# Fitting a two-helix minibinder to a DUF2605 protein

The site on this DUF2605 domain-containing protein from Synechococcales poses a mixed chemical problem. Its helices present a long stretch of leucine, methionine and tryptophan, interrupted by charged and polar groups. A binder has to cover the greasy surface without burying those groups unpartnered.

Target sequence: MSDLPSTPDSTPRPGAAGELLDQLLGSLLLDFDFWFDRGLLLLQHCPESVLATEDQEALSERLDTARKELIAARTLRSAAPVSMALDMQAMAPWHRLVLSVWNLSAELRQAGVVLPELPPAPKP

The starting binder, 66 residues long: SDDLEELLEEILDYIESTKKAIKEVRKELKKEGEGSEEIKDILDEIDGYVKKADRKKDRLKRRLNQ

All structures and binding outcomes here come from prediction, and none is measured. Mutations are made in the binder, each time in the best design so far, which we call the template.

## 1. E10N, I11V and E32F

Relative to the starting template, the E10N, I11V, E32F variant is predicted to bind far worse. In the template, E10 forms a salt bridge with target R38 and rests on target W35, I11 meets target W102, and E32 hydrogen-bonds to the backbone of target A16 and A17. The variant cannot be placed reliably on the target, so we cannot tell which change matters most.

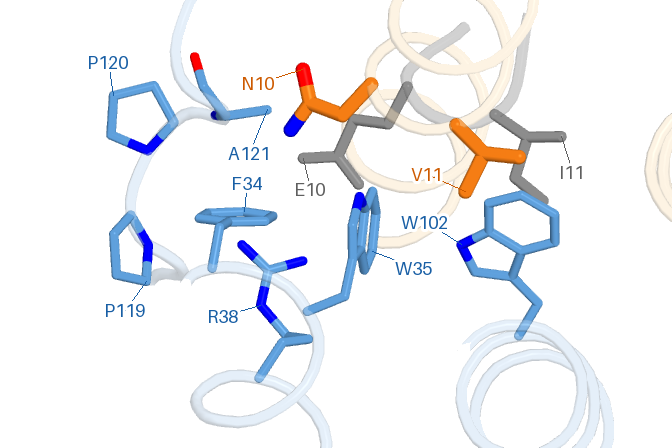
E10N and I11V near target W35, R38 and W102, with old side chains gray, new ones orange and target residues blue. The close-ups each come from a single predicted structure, whose polar contacts are dashed; a bond that most other predictions lack is treated as absent in the text.

## 2. V25R and I42E

Introduced together, V25R and I42E are a large setback for predicted binding. Binder V25 normally lies against target A17, L20 and L21, and binder I42 against target L21 and M88. Again no trustworthy pose emerges, plausibly because this nonpolar patch offers buried charges nothing in exchange for their water.

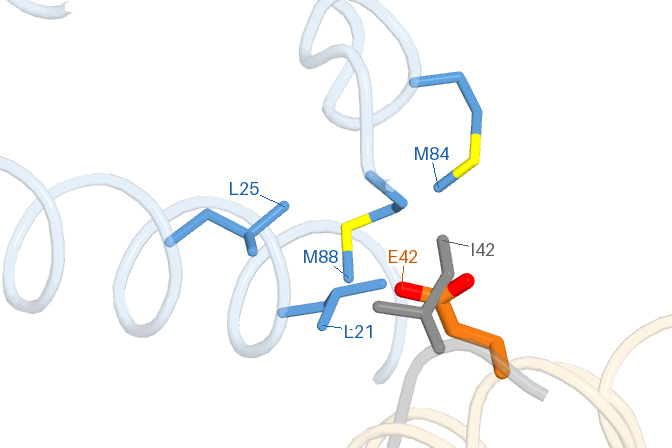
I42E laid onto the template's pose, beside target L21, L25, M84 and M88.

## 3. Y14F and E38V

Computed against the template, Y14F with E38V comes out positive for binding. Binder F14 keeps the tyrosine's contacts with target D31 and W102 and adds target L28, while binder L7 picks up target W35. Position 38 only grazes target M84 with either side chain. Losing the hydroxyl may let the ring settle into the hydrophobic surface, although the mutations are not tested separately. Both enter the template.

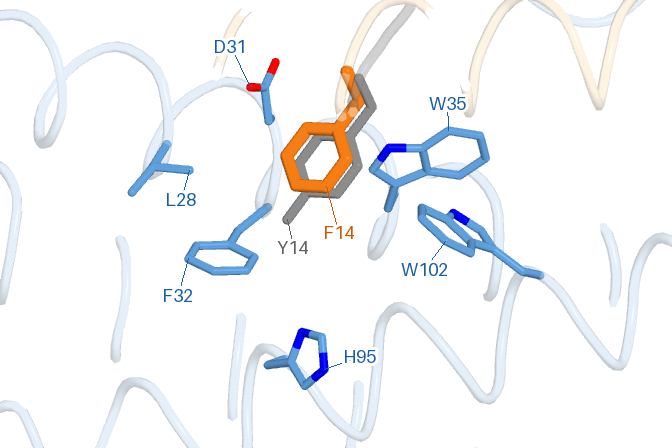
Y14F among target L28, D31, W35 and W102.

## 4. I11V and E32H

The I11V, E32H variant shows much poorer modelled binding. Binder V11 still reaches target W35 and W102, but H32 gives up the glutamate's hydrogen bonds to the backbone of target A16 and A17. Binder K56 also loses its bond to target N103. A carboxylate suits the exposed amides at the start of a helix, so losing that cap is a likely cause.

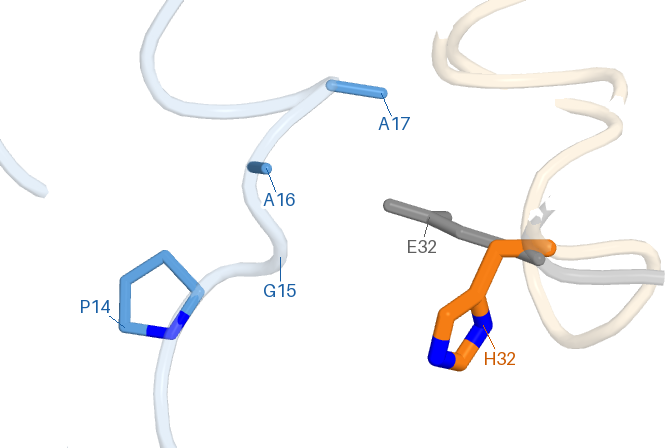
E32H beside target G15, A16 and A17.

## 5. D3E, E10I and E24F

For the D3E, E10I, E24F variant, predicted affinity falls sharply. Binder position 3 lets go of target R109, and I10 trades the salt bridge with target R38 for purely nonpolar contact with target F34 and W35. Position 24 stays at the fringe of target L20. Releasing both arginines could account for the drop.

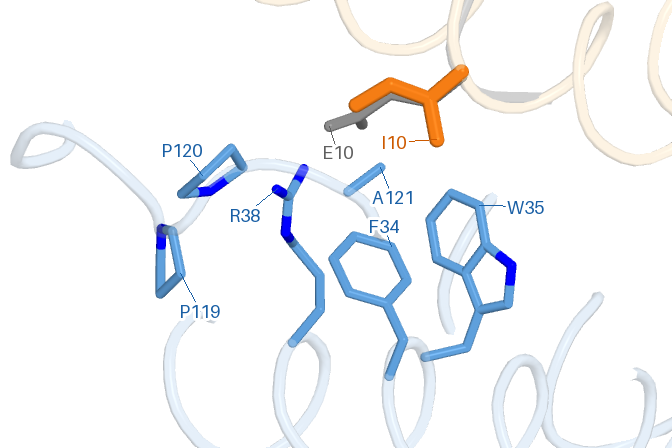
E10I near target F34, W35 and R38.

## 6. I11M, I15V and L60W

With I11M, I15V and L60W, the binder is expected to bind about as well as the template. Binder M11 keeps target W102 but loses target W35, and the shorter V15 scarcely reaches target W102. Position 60 shifts from that tryptophan to target N103, A106 and E107, hydrogen-bonding to the asparagine as binder K56 releases it. Gains and losses may cancel, and the template stands.

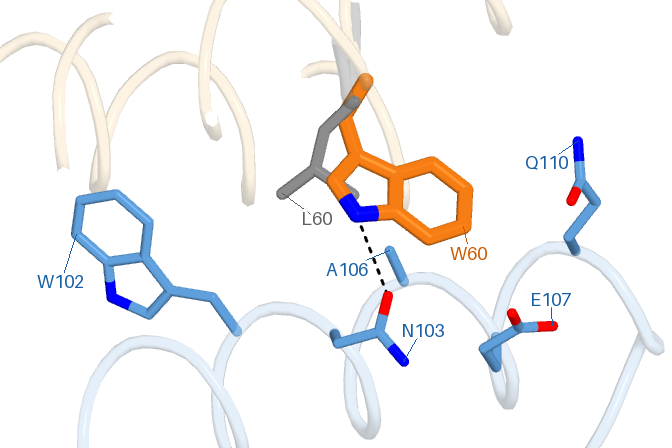
L60W alongside target W102, N103, A106 and E107.

## 7. D3G, L4M and E28A

Together, D3G, L4M and E28A are an improvement for predicted binding. Binder G3 retains the hydrogen bond to target R109, which needs only the binder's backbone. Position 4 moves from that arginine onto target A106 and Q110, and A28 stays against target A16 and A17 while giving up target L20.

Elsewhere, binder L7 gains target W102, and binder F14 and K52 gain target H95, while binder I11, I15 and K56 shed contacts. The benefit may lie in this broader reseating, and no single mutation can claim it. All three join the template.

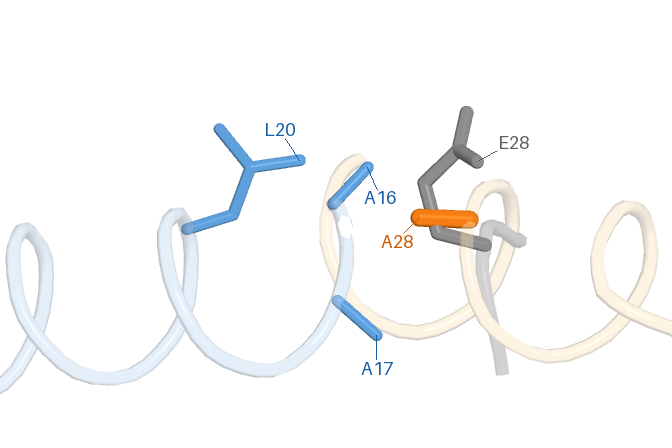
E28A facing target A16, A17 and L20.

## 8. I42T and K56V

The computed outcome for I42T with K56V is essentially flat, so neither is kept. Binder T42 holds the isoleucine's contacts with target L21 and M88, and V56 rests on target W102, which the lysine only brushed. Threonine is branched like isoleucine and uncharged, which may be why it is accommodated here.

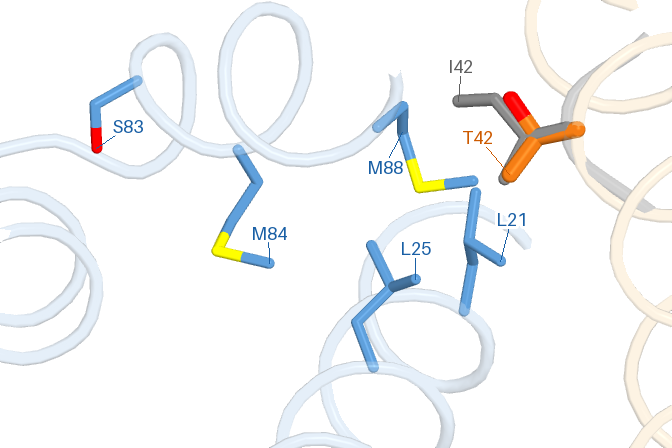
I42T next to target L21, M84 and M88.

## 9. V25T, Y49L and K57Y

The V25T, Y49L, K57Y variant shows roughly unchanged predicted binding. Binder T25 covers the same residues as valine, and position 57 makes no lasting contact either way. Binder L49 remains on target M91, A92 and H95 without the tyrosine's hydrogen bond to the alanine backbone. New bonds from binder K56 and R63 to target N103 may compensate. We keep the template.

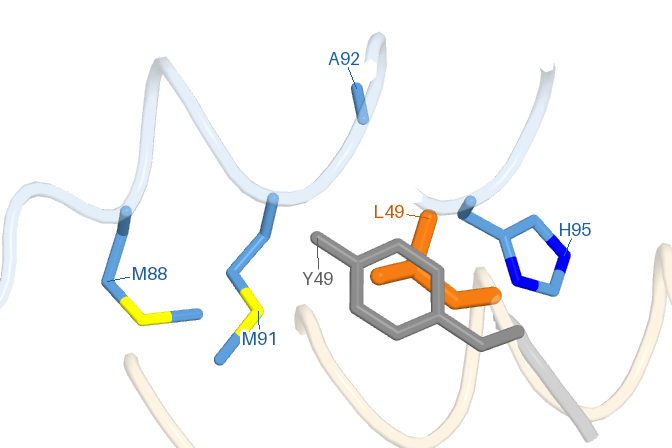
Y49L against target M91, A92 and H95.

## 10. E24H and L60W

For E24H with L60W, modelled affinity drops steeply. Binder position 24 still only skims target L20, while position 60 switches from target A106 to W102. Binder G3 loses its bond to target R109, and binder M4 slides off target A106 and Q110. Since L60W is tolerated in variant 6, the indole may be crowding the altered amino terminus, though E24H could also contribute.

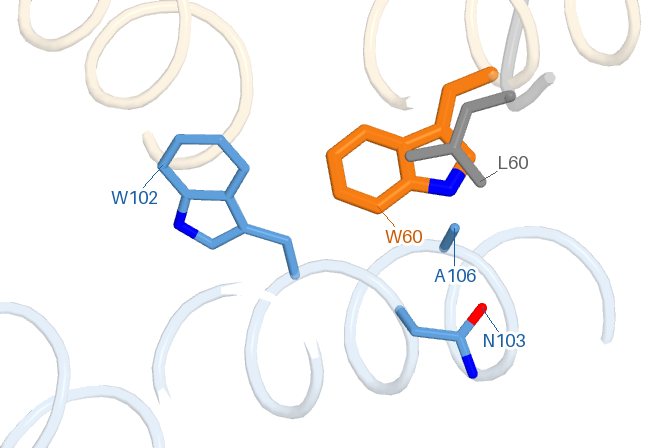
L60W near target W102, N103 and A106.

## 11. V25T, I42T and Y49L

Combining V25T, I42T and Y49L gives a variant predicted to bind much like the template, which stays. Both threonines preserve the old contacts around target L21. Binder L49 keeps target M91 and H95 but loses target A92. These positions appear to accept modest uncharged replacements, even all at once.

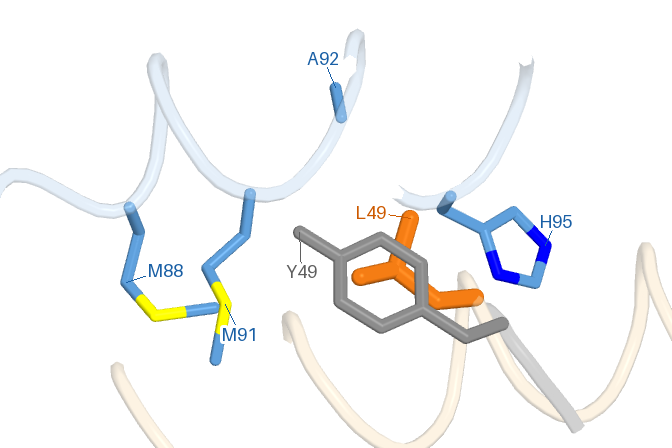
Y49L beside target M88, M91, A92 and H95.

## 12. E32L, Y49H and R63S

In this binder, E32L, Y49H and R63S are a major setback for computed binding. Binder L32 cannot hydrogen-bond to the backbone of target A16 and A17 as glutamate does. Binder H49 loses target M91 and the bond to target A92, while position 63 remains marginal. Because variants 9 and 11 manage without that last bond, suspicion falls mainly on the missing helix cap.

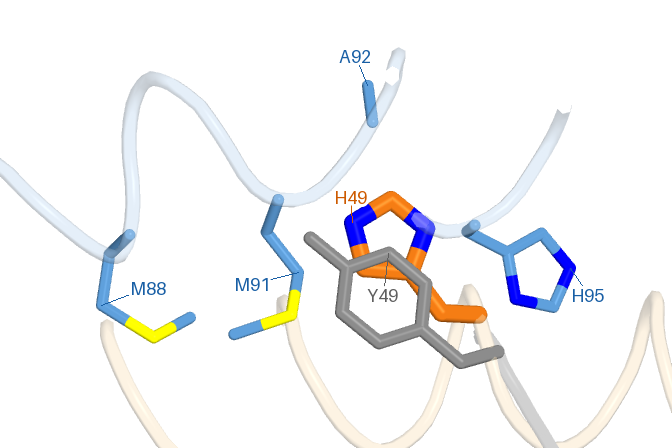
Y49H near target M91, A92 and H95.

## 13. S17R and E45F

Computed against the template, S17R with E45F is about neutral and is not adopted. Binder R17 keeps the serine's contact with target P124 and adds a salt bridge to target D31, while F45 lies on target M88 as the glutamate did. The bridge may merely repay its desolvation cost, or be offset by contacts lost at binder M4, L7 and F14.

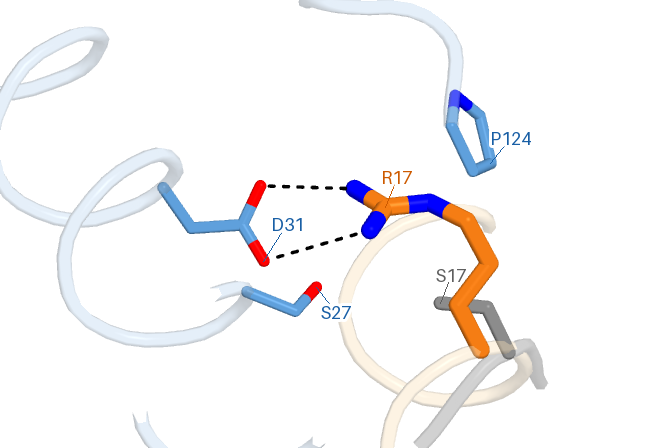
S17R with target S27, D31 and P124.

## 14. E10I and V25I

The E10I, V25I variant shows poorer predicted binding. Binder I25 extends the valine's reach to target L24, and I10 touches target W35 and L118, but the salt bridge to target R38 is gone. As in variant 5, hydrophobic contact seems a poor substitute for that charge pair, although packing also loosens at binder L7, F14 and L60.

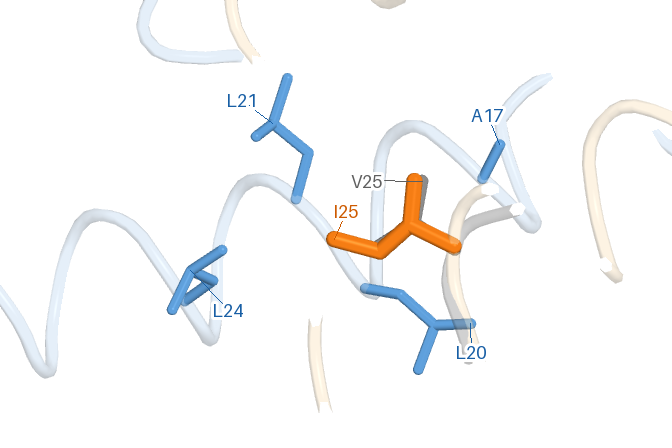
V25I among target A17, L20, L21 and L24.

## 15. A28G, E32D and R63E

With A28G, E32D and R63E, expected affinity falls. Binder D32 preserves the hydrogen bonds to the backbone of target A16 and A17, and E63 gains one to target Q110, so a missing cap is not the explanation. Binder G28 largely loses the alanine's packing against target A16 and A17. That gap, together with glycine's tendency to destabilize helices, may be responsible.

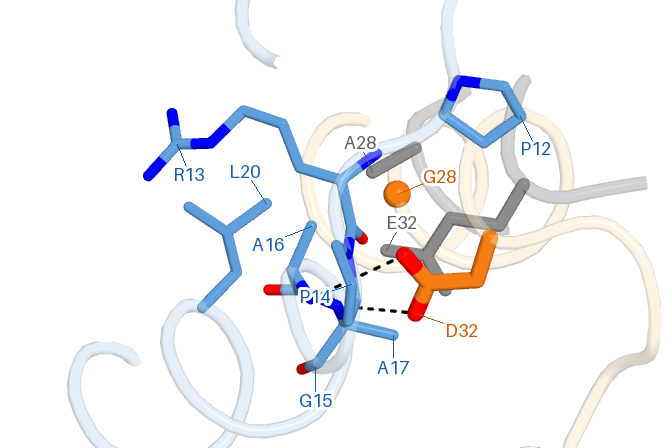
E32D and A28G near target G15, A16, A17 and L20.

## 16. E9Q and Y49L

Relative to the template, E9Q with Y49L is predicted to bind about the same, and neither is carried forward. Binder position 9 has no stable partner before or after. Binder L49 again holds target M91 and H95 while releasing target A92, further suggesting that the tyrosine's hydrogen bond is dispensable.

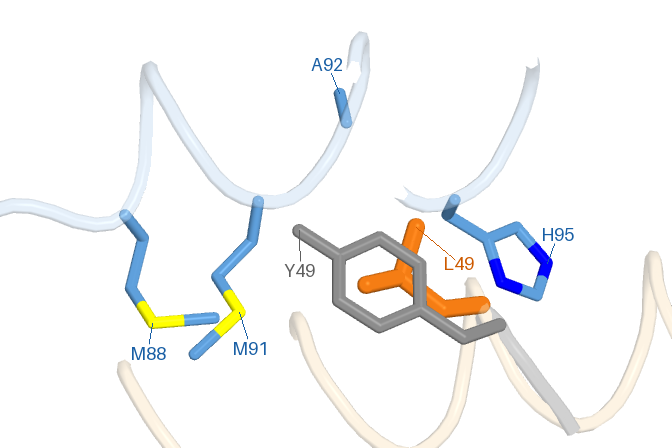
Y49L facing target M91, A92 and H95.

## The final design and what the target wants

The best design is variant 7, which carries D3G, L4M, Y14F, E28A and E38V. It is predicted to bind far better than the starting binder, and its interface is modelled with confidence.

Final sequence: SDGMEELLEEILDFIESTKKAIKEVRKALKKEGEGSEVIKDILDEIDGYVKKADRKKDRLKRRLNQ

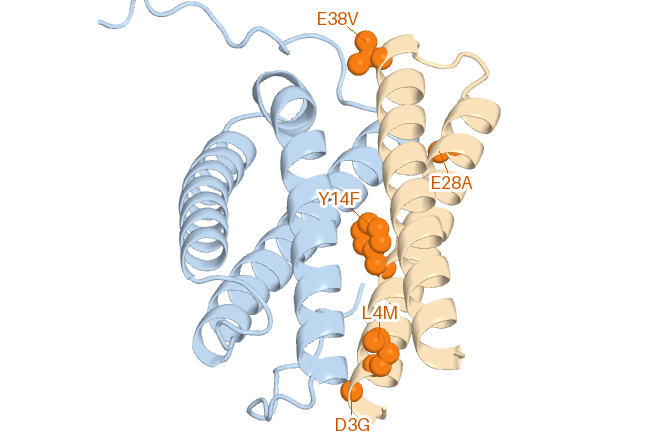
The final complex, with the target pale blue, the binder pale orange and side chains that differ from the start as orange spheres.

Every variant changes several residues, so preferences at single positions are inferences. The predictions favor a hydrophobic center, with binder L7, I11 and F14 gathered around target W102. They also favor uncharged side chains at binder positions 25 and 42, over target L21, where threonine is tolerated. Tyrosine or leucine serves at position 49, against target M91 and H95. Toward the ends, they favor the combination of binder G3, M4 and A28.

Polar anchors frame this surface: binder E10 pairs with target R38, binder E32 caps the target helix at A16 and A17, and the backbone of binder position 3 holds target R109. Every variant that replaces either glutamate is predicted to bind worse. The predictions therefore favor keeping both, and avoiding charges at positions 25 and 42, glycine at 28 and, more tentatively, aromatic rings at 24 or tryptophan at 60 alongside M4.